# Designing an antibody interface for Cas2

The target is Cas2, a CRISPR-associated endoribonuclease from Myxococcota. Its binding site combines an arginine-rich helix with neighboring loops and strands.

Target sequence: MRRHYLVTYDISNDLRLRRVHAIVRDFGQAVQYSVFLARLNEAQRAELRRQLSQVIHHEEDQVLLFDLGLVHGVHEIELPRHEAIGRAIDSDTRRVVVI

Starting antibody Fv: VH: EVQLEQSGAELMKPGASVKISCKATGYTFTKHTIEWIKQRPGHSLEWIGEIDPRDDTIYYNEKVKGKVTFTADASSNTAYMQLSSLTSEDSAVYYCARDHRGLNYWGQGTTLTVSS VL: DIELTQSPATLSVTPGDSVSLSCRASQSIDQLLHWYQQKSHESPRLLIKYASELESGIPSRFSGSGSGTDFTLSINSVETEDFGVYFCQQVLSLPITFGGGTKLDIK

The two are predicted to dock like this:
């Protein structure tokens, strides 16, 4: 059972920033450089957290995971509620405009 | 106040080795990486590599592989760069810099002159 | 390696002029670009971080813009203390690289 997560981060060192980006890229789709959408079950969320905890500086860096609700169980995947102004979320995901 | 104080100028012969120090004060040494930058006269800045004093993670520019060695001593808040088998191409100013959202503090530079 | 091409190589101006300096990356680096100023016989100084964020203590006449491959450093009303060389730096991927520099000279 997977849930949608918005993963955002603010990393204060460029070496760690490159490491965090590489980690998060394996779990989700970049919507902006430091902002990802991911569909994670509990094991995947735990593994993401474990990898990030090994890299970040816990006093200087921040990673936030926002739980955006259940993934509905079809191959056509609903995006969480959002509104795009300017460039849309890329590629093979459906866009939802919510006001 | 954050400061990076580098060791003084060096005049060396080809084939020798030199060790440049970078002493950090004014912040917790293990919170930020130290970057090493080379600048030959009239040239741009060249990244040599970086060390994270927290866990001694090191990355070298491939161009300097086998030429440089980084170390860090948390007890003295000092990073070191050793250059071996010196040639005239190693003559440059060498900077250490702290990375916190960019290279926000730089050492004063260490001038290395290698002449026969 | 990601190559950064700065132009022009030299820019001669009178104090009070406004100028723009260009940095072009050989591939997209998003906003992972910093700008530095180096005066003669001094260490570089961080001006702009992440393409557009002004470093603390830097005068507001400096600004940065761009994303992807094309980046601009702007100086509104150049002052005599602004003459020197300006470098861009990409931090997206190893090896970290700098541009060749733009020298800002008095006319």
């Amino acid at each position: 059972m997977r849930r949608h997560y918005l993963v955002t981060y603010d990393i204060s060192n460029d070496l760690r920033l490159r490491r965090v980006h590489a980690i998060v890229r394996d779990f989700g789709q970049a919507v902006q450089y430091s902002v990802f959408l991911a569909r994670l079950n509990e094991a995947q969320r735990a593994e993401l957290r474990r990898q990030l905890s090994q890299v970040i500086h816990h006093e200087e860096d921040q990673v936030l995971l926002f739980d955006l609700g259940l993934v509905h169980g079809v191959h056509e995947i609903e995006l969480p509620r959002h509104e795009a102004i300017g460039r849309a979320i890329d590629s093979d995901t459906r866009r939802v405009v919510v006001i | 106040e954050v400061q990076l104080e580098q060791s003084g100028a060096e005049l060396m012969k080809p084939g020798a080795s030199v060790k440049i120090s970078c002493k950090a004060t004014g912040y917790t040494f293990t919170k930020h990486t130290i970057e090493w930058i080379k600048q030959r006269p009239g040239h741009s800045l060249e990244w040599i590599g970086e060390i994270d004093p927290r866990d001694d993670t090191i990355y070298y520019n491939e161009k300097v592989k086998g030429k440089v060695t980084f170390t860090a001593d948390a007890s003295s808040n000092t990073a070191y760069m050793q250059l071996s088998s010196l040639t005239s191409e190693d003559s440059a100013v060498y900077y250490c810099a702290r990375d916190h959202r960019g290279l926000n503090y730089w050492g004063q530079g260490t001038t290395l002159t290698v002449s026969s | 390696d990601i190559e950064l091409t700065q132009s022009p190589a030299t820019l001669s101006v009178t104090p009070g002029d406004s100028v723009s300096l260009s940095c072009r990356a050989s591939q997209s680096i998003d906003q992972l670009l910093h700008w530095y100023q180096q005066k003669s016989h001094e260490s570089p100084r961080l001006l702009i971080k992440y393409a557009s964020e002004l470093e603390s203590g830097i005068p507001s006449r400096f600004s940065g813009s761009g994303s992807g491959t094309d980046f601009t450093l702007s100086i509104n009303s150049v002052e005599t203390e602004d003459f020197g060389v300006y470098f861009c730096q990409q931090v997206l991927s190893l090896p970290i690289t700098f541009g060749g520099g733009t020298k800002l000279d008095i006319k």

Antibody residues carry the prefix H: (heavy chain) or L: (light chain), target residues carry none, and numbering is sequential along each chain. All structures and binding effects here are computed predictions, not measurements. Each round mutates the parent, the best design so far, and mutations carry forward only when the variant outranks it.

## The light-chain edge

Round 1 changes L to M at position L:32 and L to V at position L:92. The variant ranks higher and becomes the parent. Both positions lie against Y33 before and after, so the contacts do not explain the gain.

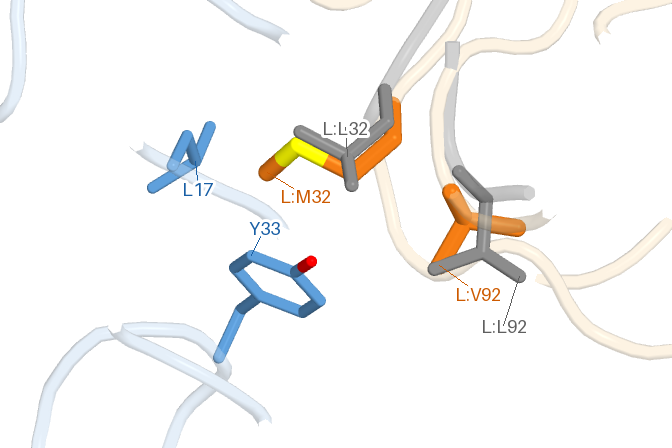
L to M at L:32 and L to V at L:92 near L17 and Y33, with old side chains gray, new ones orange and target residues blue. Throughout, dashed lines are the polar contacts of just the one model drawn; the discussion ignores those that don't recur across predictions.

## Around the start of the target helix

Round 2 changes T to Q at position H:30 and G to Y at position H:102. Predicted binding is far weaker. In the parent, H:T30 only grazes H57, as H:G102 does D14. The variant has no reliable pose, but a ring may not fit where glycine sits.

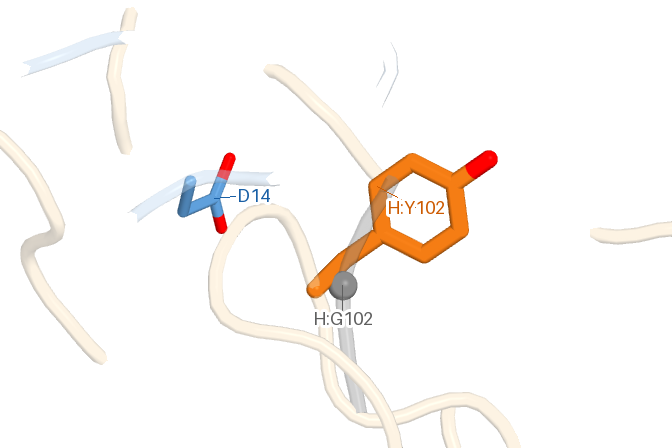
G to Y at H:102 near D14, overlaid on the parent's pose.

Round 3 changes T to V at position H:33 and D to Y at position H:52. The pair is predicted to destabilize the complex greatly. Valine keeps threonine's packing against N13 and L15 but lacks the hydroxyl that bonds to N13. The tyrosine adds packing against L15 and R16 and a hydrogen bond to R16, while bonds from H:D99 to N13 and H:R54 to the V55 backbone disappear. These polar losses may outweigh the additions.

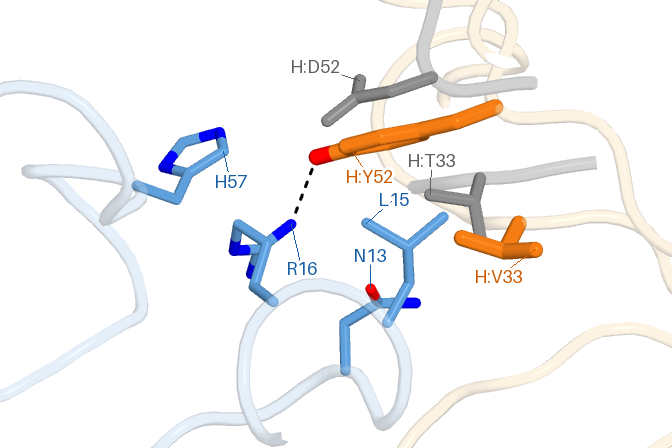
T to V at H:33 and D to Y at H:52, with N13, L15, R16 and H57.

Round 4 changes G to K at position H:102 and Y to K at position L:50. The variant ranks far lower. Both sites are near D14, which hydrogen-bonds to L:Y50 in the parent. Lysines could complement that acid, yet no convincing complex emerges, perhaps because the surrounding helix is so positive.

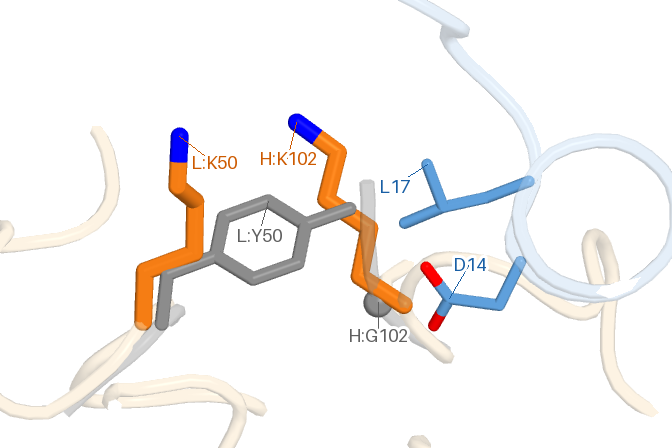
G to K at H:102 and Y to K at L:50 near D14 and L17, on the parent's pose.

Round 5 changes T to H at position H:33 and I to S at position L:96. Predicted binding is much weaker, and the pose is uncertain. Histidine may crowd threonine's place beside N13 and L15, while serine offers less surface than the isoleucine that rests against R18.

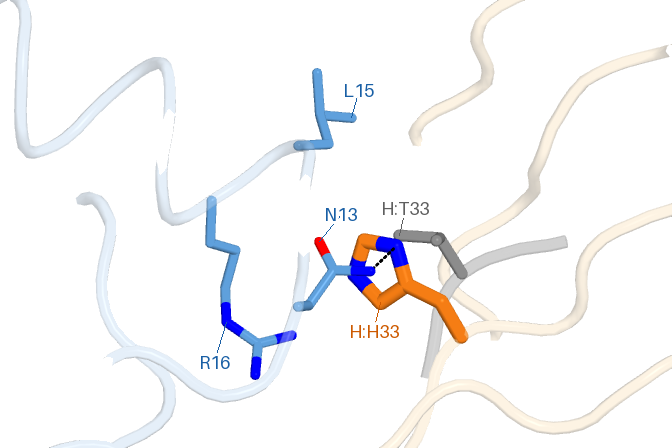
T to H at H:33, with N13, L15 and R16.

Round 6 changes D to E at position H:99 and Y to R at position L:50. The variant ranks lower. Arginine forms a salt bridge with D14 and bonds to the I11 backbone. However, glutamate keeps a negative charge beside D14, and H:T33 loses its packing against N13, which may offset the new pairing.

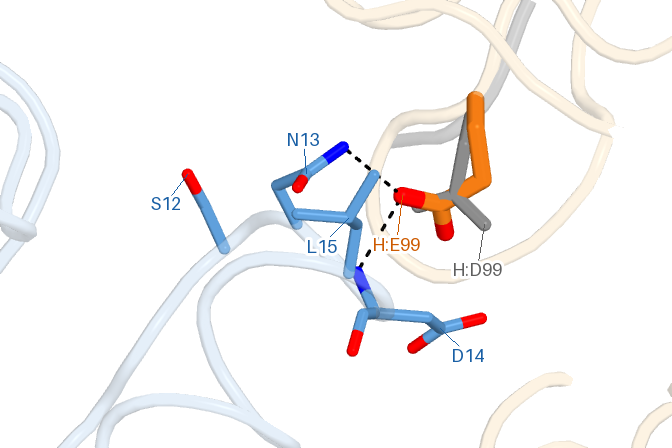
D to E at H:99, with S12 through L15.

## The heavy-chain loops and their charged partners

Round 7 changes T to H at position H:30 and R to V at position H:54. The mutations are predicted to destabilize the complex severely, and no dependable pose results. Although close to the like-charged R16, H:R54 bonds to the V55 and I56 backbones and leans on H57. A valine side chain cannot supply those hydrogen bonds.

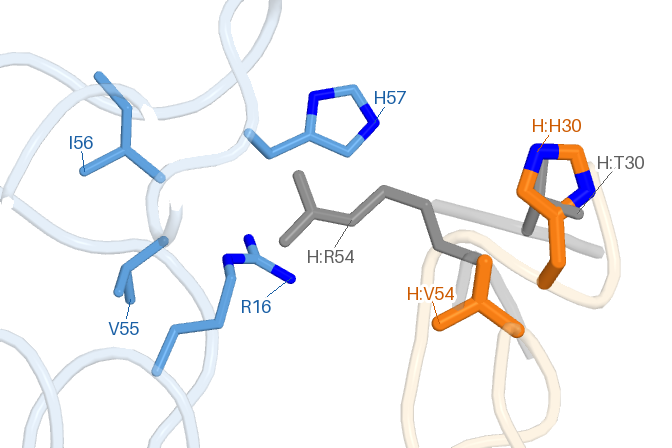
T to H at H:30 and R to V at H:54, with R16 and V55 through H57.

Round 8 changes E to Y at position H:50 and G to H at position H:102. The variant ranks much lower and cannot be placed reliably. It removes the acid that pairs with R18 and adds bulk near D14, and either could be responsible.

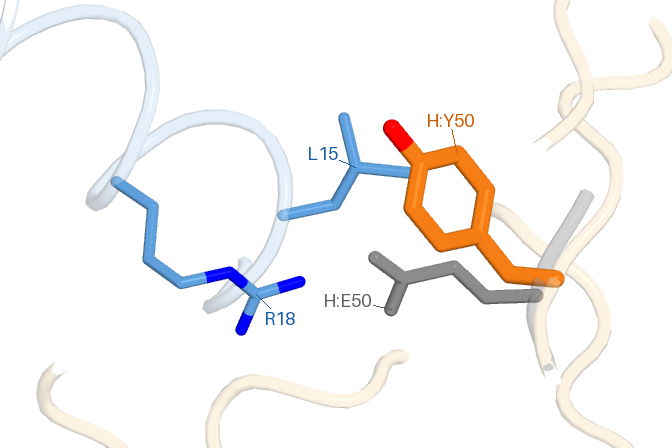
E to Y at H:50 near L15 and R18, on the parent's pose.

Round 9 changes R to N at position H:101 and G to L at position H:102. Predicted binding is far weaker, with no settled pose. Neutral asparagine cannot reproduce the arginine's salt bridge to D10, and leucine may deprive CDR-H3 of room or flexibility.

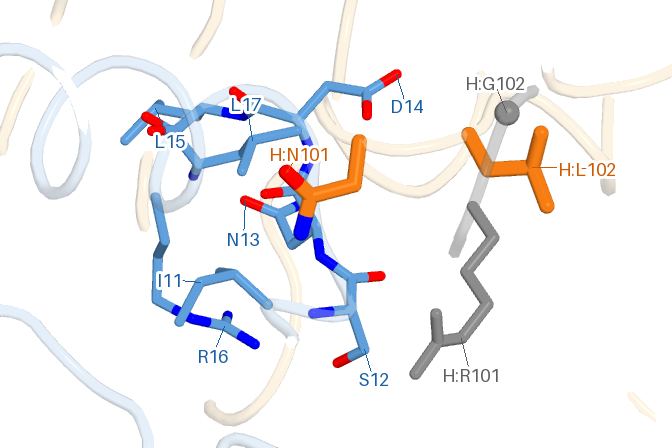
R to N at H:101 and G to L at H:102 beside I11 through L17, on the parent's pose.

Round 10 changes R to N at position H:54 and Y to W at position H:59. This design ranks far lower, and its placement is unclear. Asparagine may be too short to reach the V55 and I56 backbones, and tryptophan may fit against L15 less well than tyrosine.

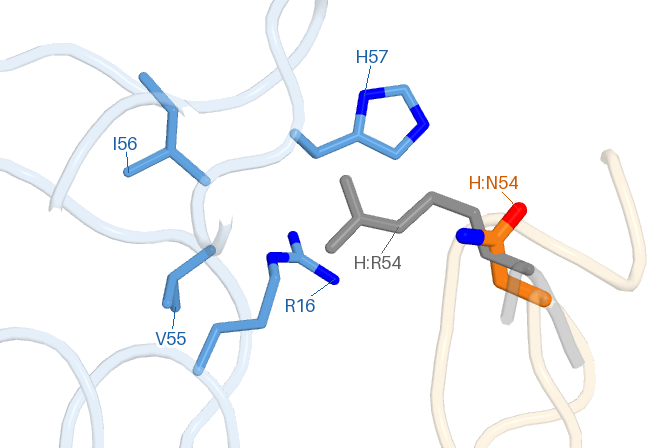
R to N at H:54, with R16 and V55 through H57.

Round 11 changes E to L at position H:50 and M to V at position L:32. Predicted binding is much weaker, again without a trustworthy pose. The side chain facing Y33 shortens and, as in round 8, R18 loses its acidic partner, suggesting that this salt bridge matters.

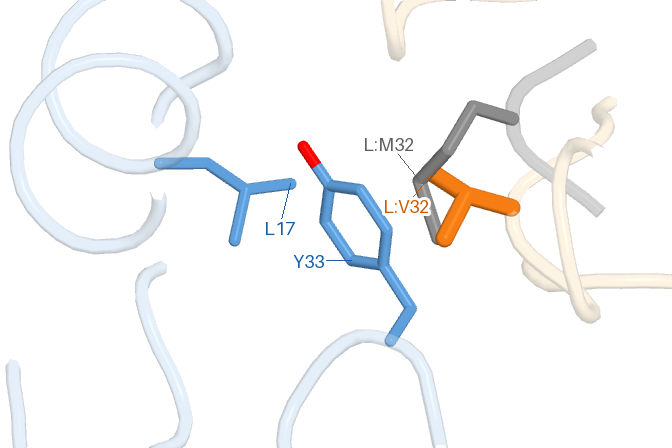
M to V at L:32, with L17 and Y33.

Round 12 changes T to V at position H:33 and R to K at position H:101. Together they are predicted to destabilize the complex. Lysine preserves the D10 salt bridge and the S12 contacts. Despite added packing against N13 and L17, both H:33 and H:D99 stop hydrogen-bonding to N13, a plausible cost that echoes round 3.

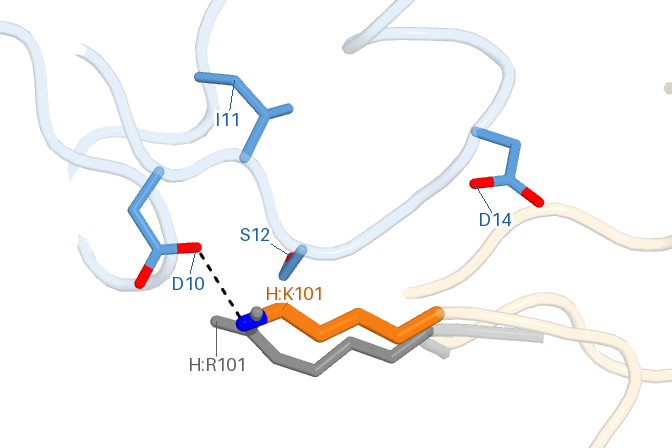
R to K at H:101, with D10, I11, S12 and D14.

Round 13 changes R to Y at position H:54 and H to D at position H:100. The variant ranks far lower, and its pose is unresolved. It gives up the arginine that bonds to the target backbone and puts an acid where histidine skims S12 and E60, possibly repelling the latter.

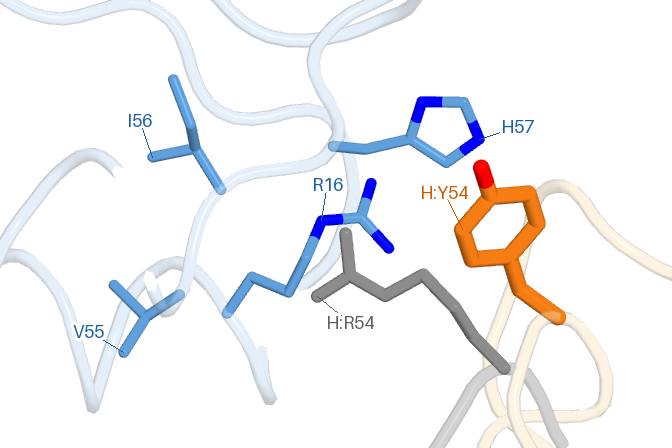
R to Y at H:54, with R16 and V55 through H57.

Round 14 changes H to Q at position H:32 and R to K at position H:101. Predicted binding is stronger, and both mutations carry forward. Where histidine only brushes E60, glutamine's amide hydrogen-bonds to S12 and N13. Lysine again retains arginine's contacts. The new bonds are a reasonable explanation, although the glutamine is never tested alone.

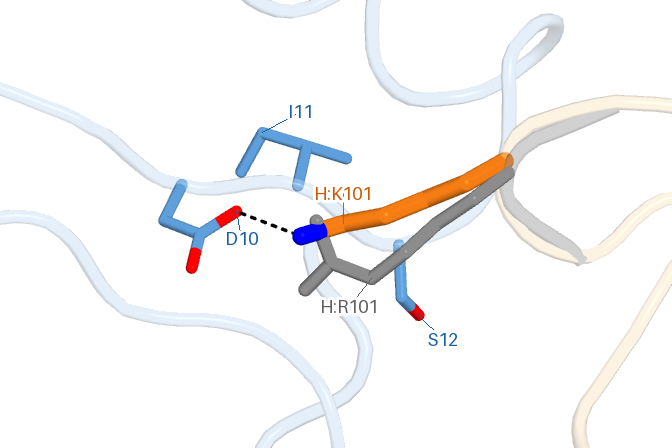
R to K at H:101, with D10, I11 and S12.

Round 15 changes D to Y at position H:52 and D to A at position H:99. The pair is predicted to stabilize the complex greatly, and the variant becomes the parent. Tyrosine replaces an aspartate with no lasting contact, covering N13 and L15 and bonding to R16. Alanine gives up hydrogen bonds to N13 and D14 but still touches D14, now without a like charge.

The pose also shifts: H:K31 moves its backbone bond from R16 to N13 and loses its E59 salt bridge, while H:Q32 bonds to the S12 backbone and H:R54 to H57. Added packing and charge relief may both contribute. The same tyrosine appears in round 3, so its setting seems to matter.

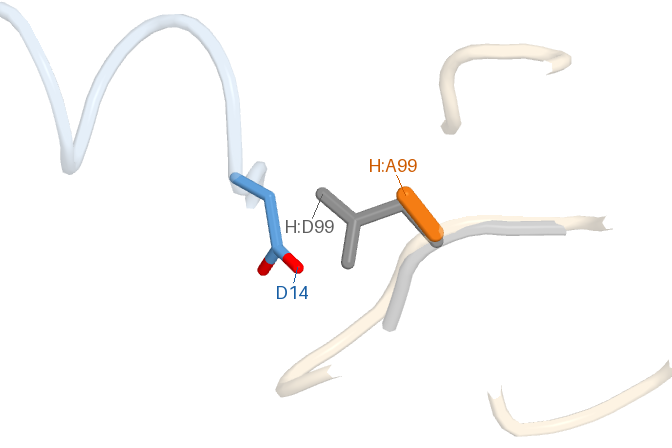
D to A at H:99 beside D14, with the previous binder laid onto the new pose.

## CDR-L1 and its neighbors along the helix

Round 16 changes D to L at position L:30 and V to W at position L:91. Predicted binding is far weaker. In the parent, L:D30 hydrogen-bonds to H21 and forms a salt bridge with R25, whereas leucine merely rests against H21 and A30. Tryptophan adds contacts with D14 and R18, but L:Q31 loses its packing against Q32 and L:V92 against H21. The added bulk apparently does not compensate.

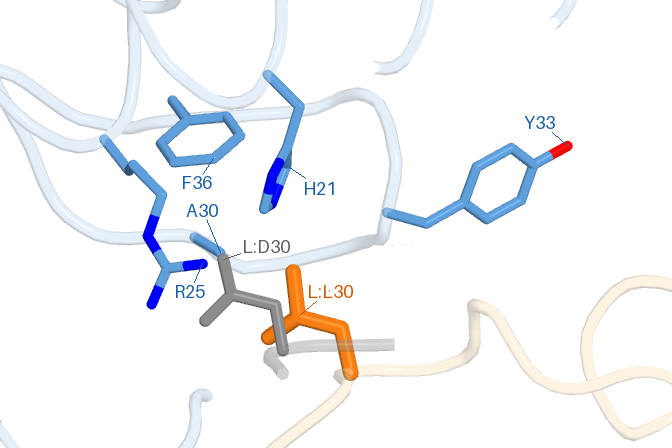
D to L at L:30, with H21, R25, A30, Y33 and F36.

Round 17 changes A to Y at position H:99 and G to W at position H:102. The variant ranks much lower and has no credible pose. The parent's alanine sits against D14 and its glycine backbone bonds to that residue, a close approach that large rings probably obstruct.

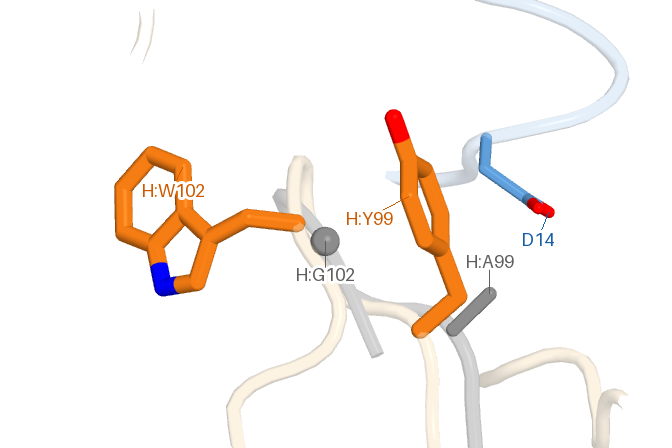
A to Y at H:99 and G to W at H:102, beside D14.

Round 18 changes Y to N at position H:59 and D to Y at position L:30. The mutations are predicted to destabilize the complex sharply. Asparagine loses the R19 hydrogen bond and most contact with L15, while L:Y30 meets Y33 in place of H21, R25 and A30. The pose shifts and H:K31 resumes its earlier contacts, suggesting that one or both replaced residues support the parent's orientation.

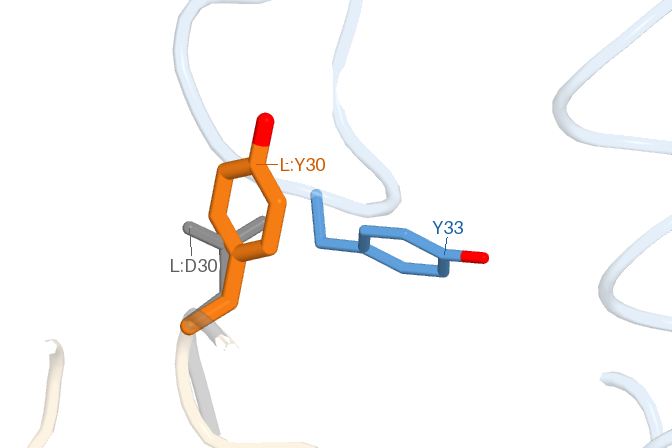
D to Y at L:30 near Y33, with the parent laid onto the new pose.

## The whole interface

The best design is the round 15 variant, which also carries the mutations of rounds 1 and 14. It ranks far higher than the start, and its interface is predicted with confidence.

Final sequence: VH: EVQLEQSGAELMKPGASVKISCKATGYTFTKQTIEWIKQRPGHSLEWIGEIYPRDDTIYYNEKVKGKVTFTADASSNTAYMQLSSLTSEDSAVYYCARAHKGLNYWGQGTTLTVSS VL: DIELTQSPATLSVTPGDSVSLSCRASQSIDQMLHWYQQKSHESPRLLIKYASELESGIPSRFSGSGSGTDFTLSINSVETEDFGVYFCQQVVSLPITFGGGTKLDIK

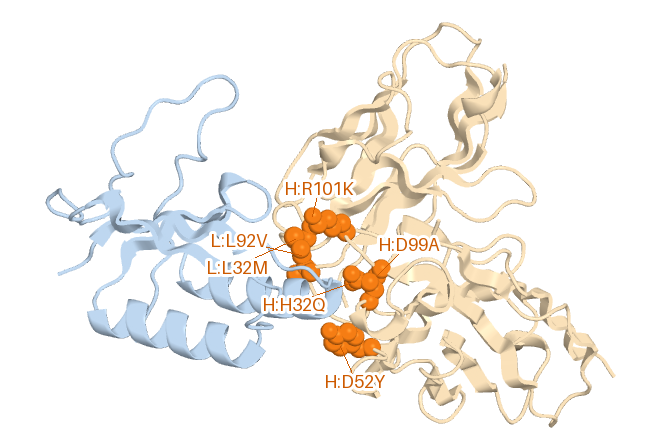
The final complex, with the target pale blue, the binder pale orange and side chains that differ from the start as orange spheres.

Because mutations come in pairs, individual preferences remain inferences. Beside D14, the predictions favor small, uncharged residues, H:A99 and H:G102, with the backbone of H:101 and H:102 supplying hydrogen bonds. They favor a polar amide at H:32 for S12, threonine at H:33 against L15, and tyrosines at H:52 and H:59 that flank L15 and bond to R16 and R19.

Farther out, they favor acids at H:50 and L:30 to pair with R18 and R25, a long hydrogen-bonding arginine at H:54 near H57, and hydrophobic L:M32 and L:V92 on the surface formed by L17, H21 and Y33. They argue against bulk at H:102, an acid or large ring at H:99, and trading the salt bridges to R18 and R25 for packing alone.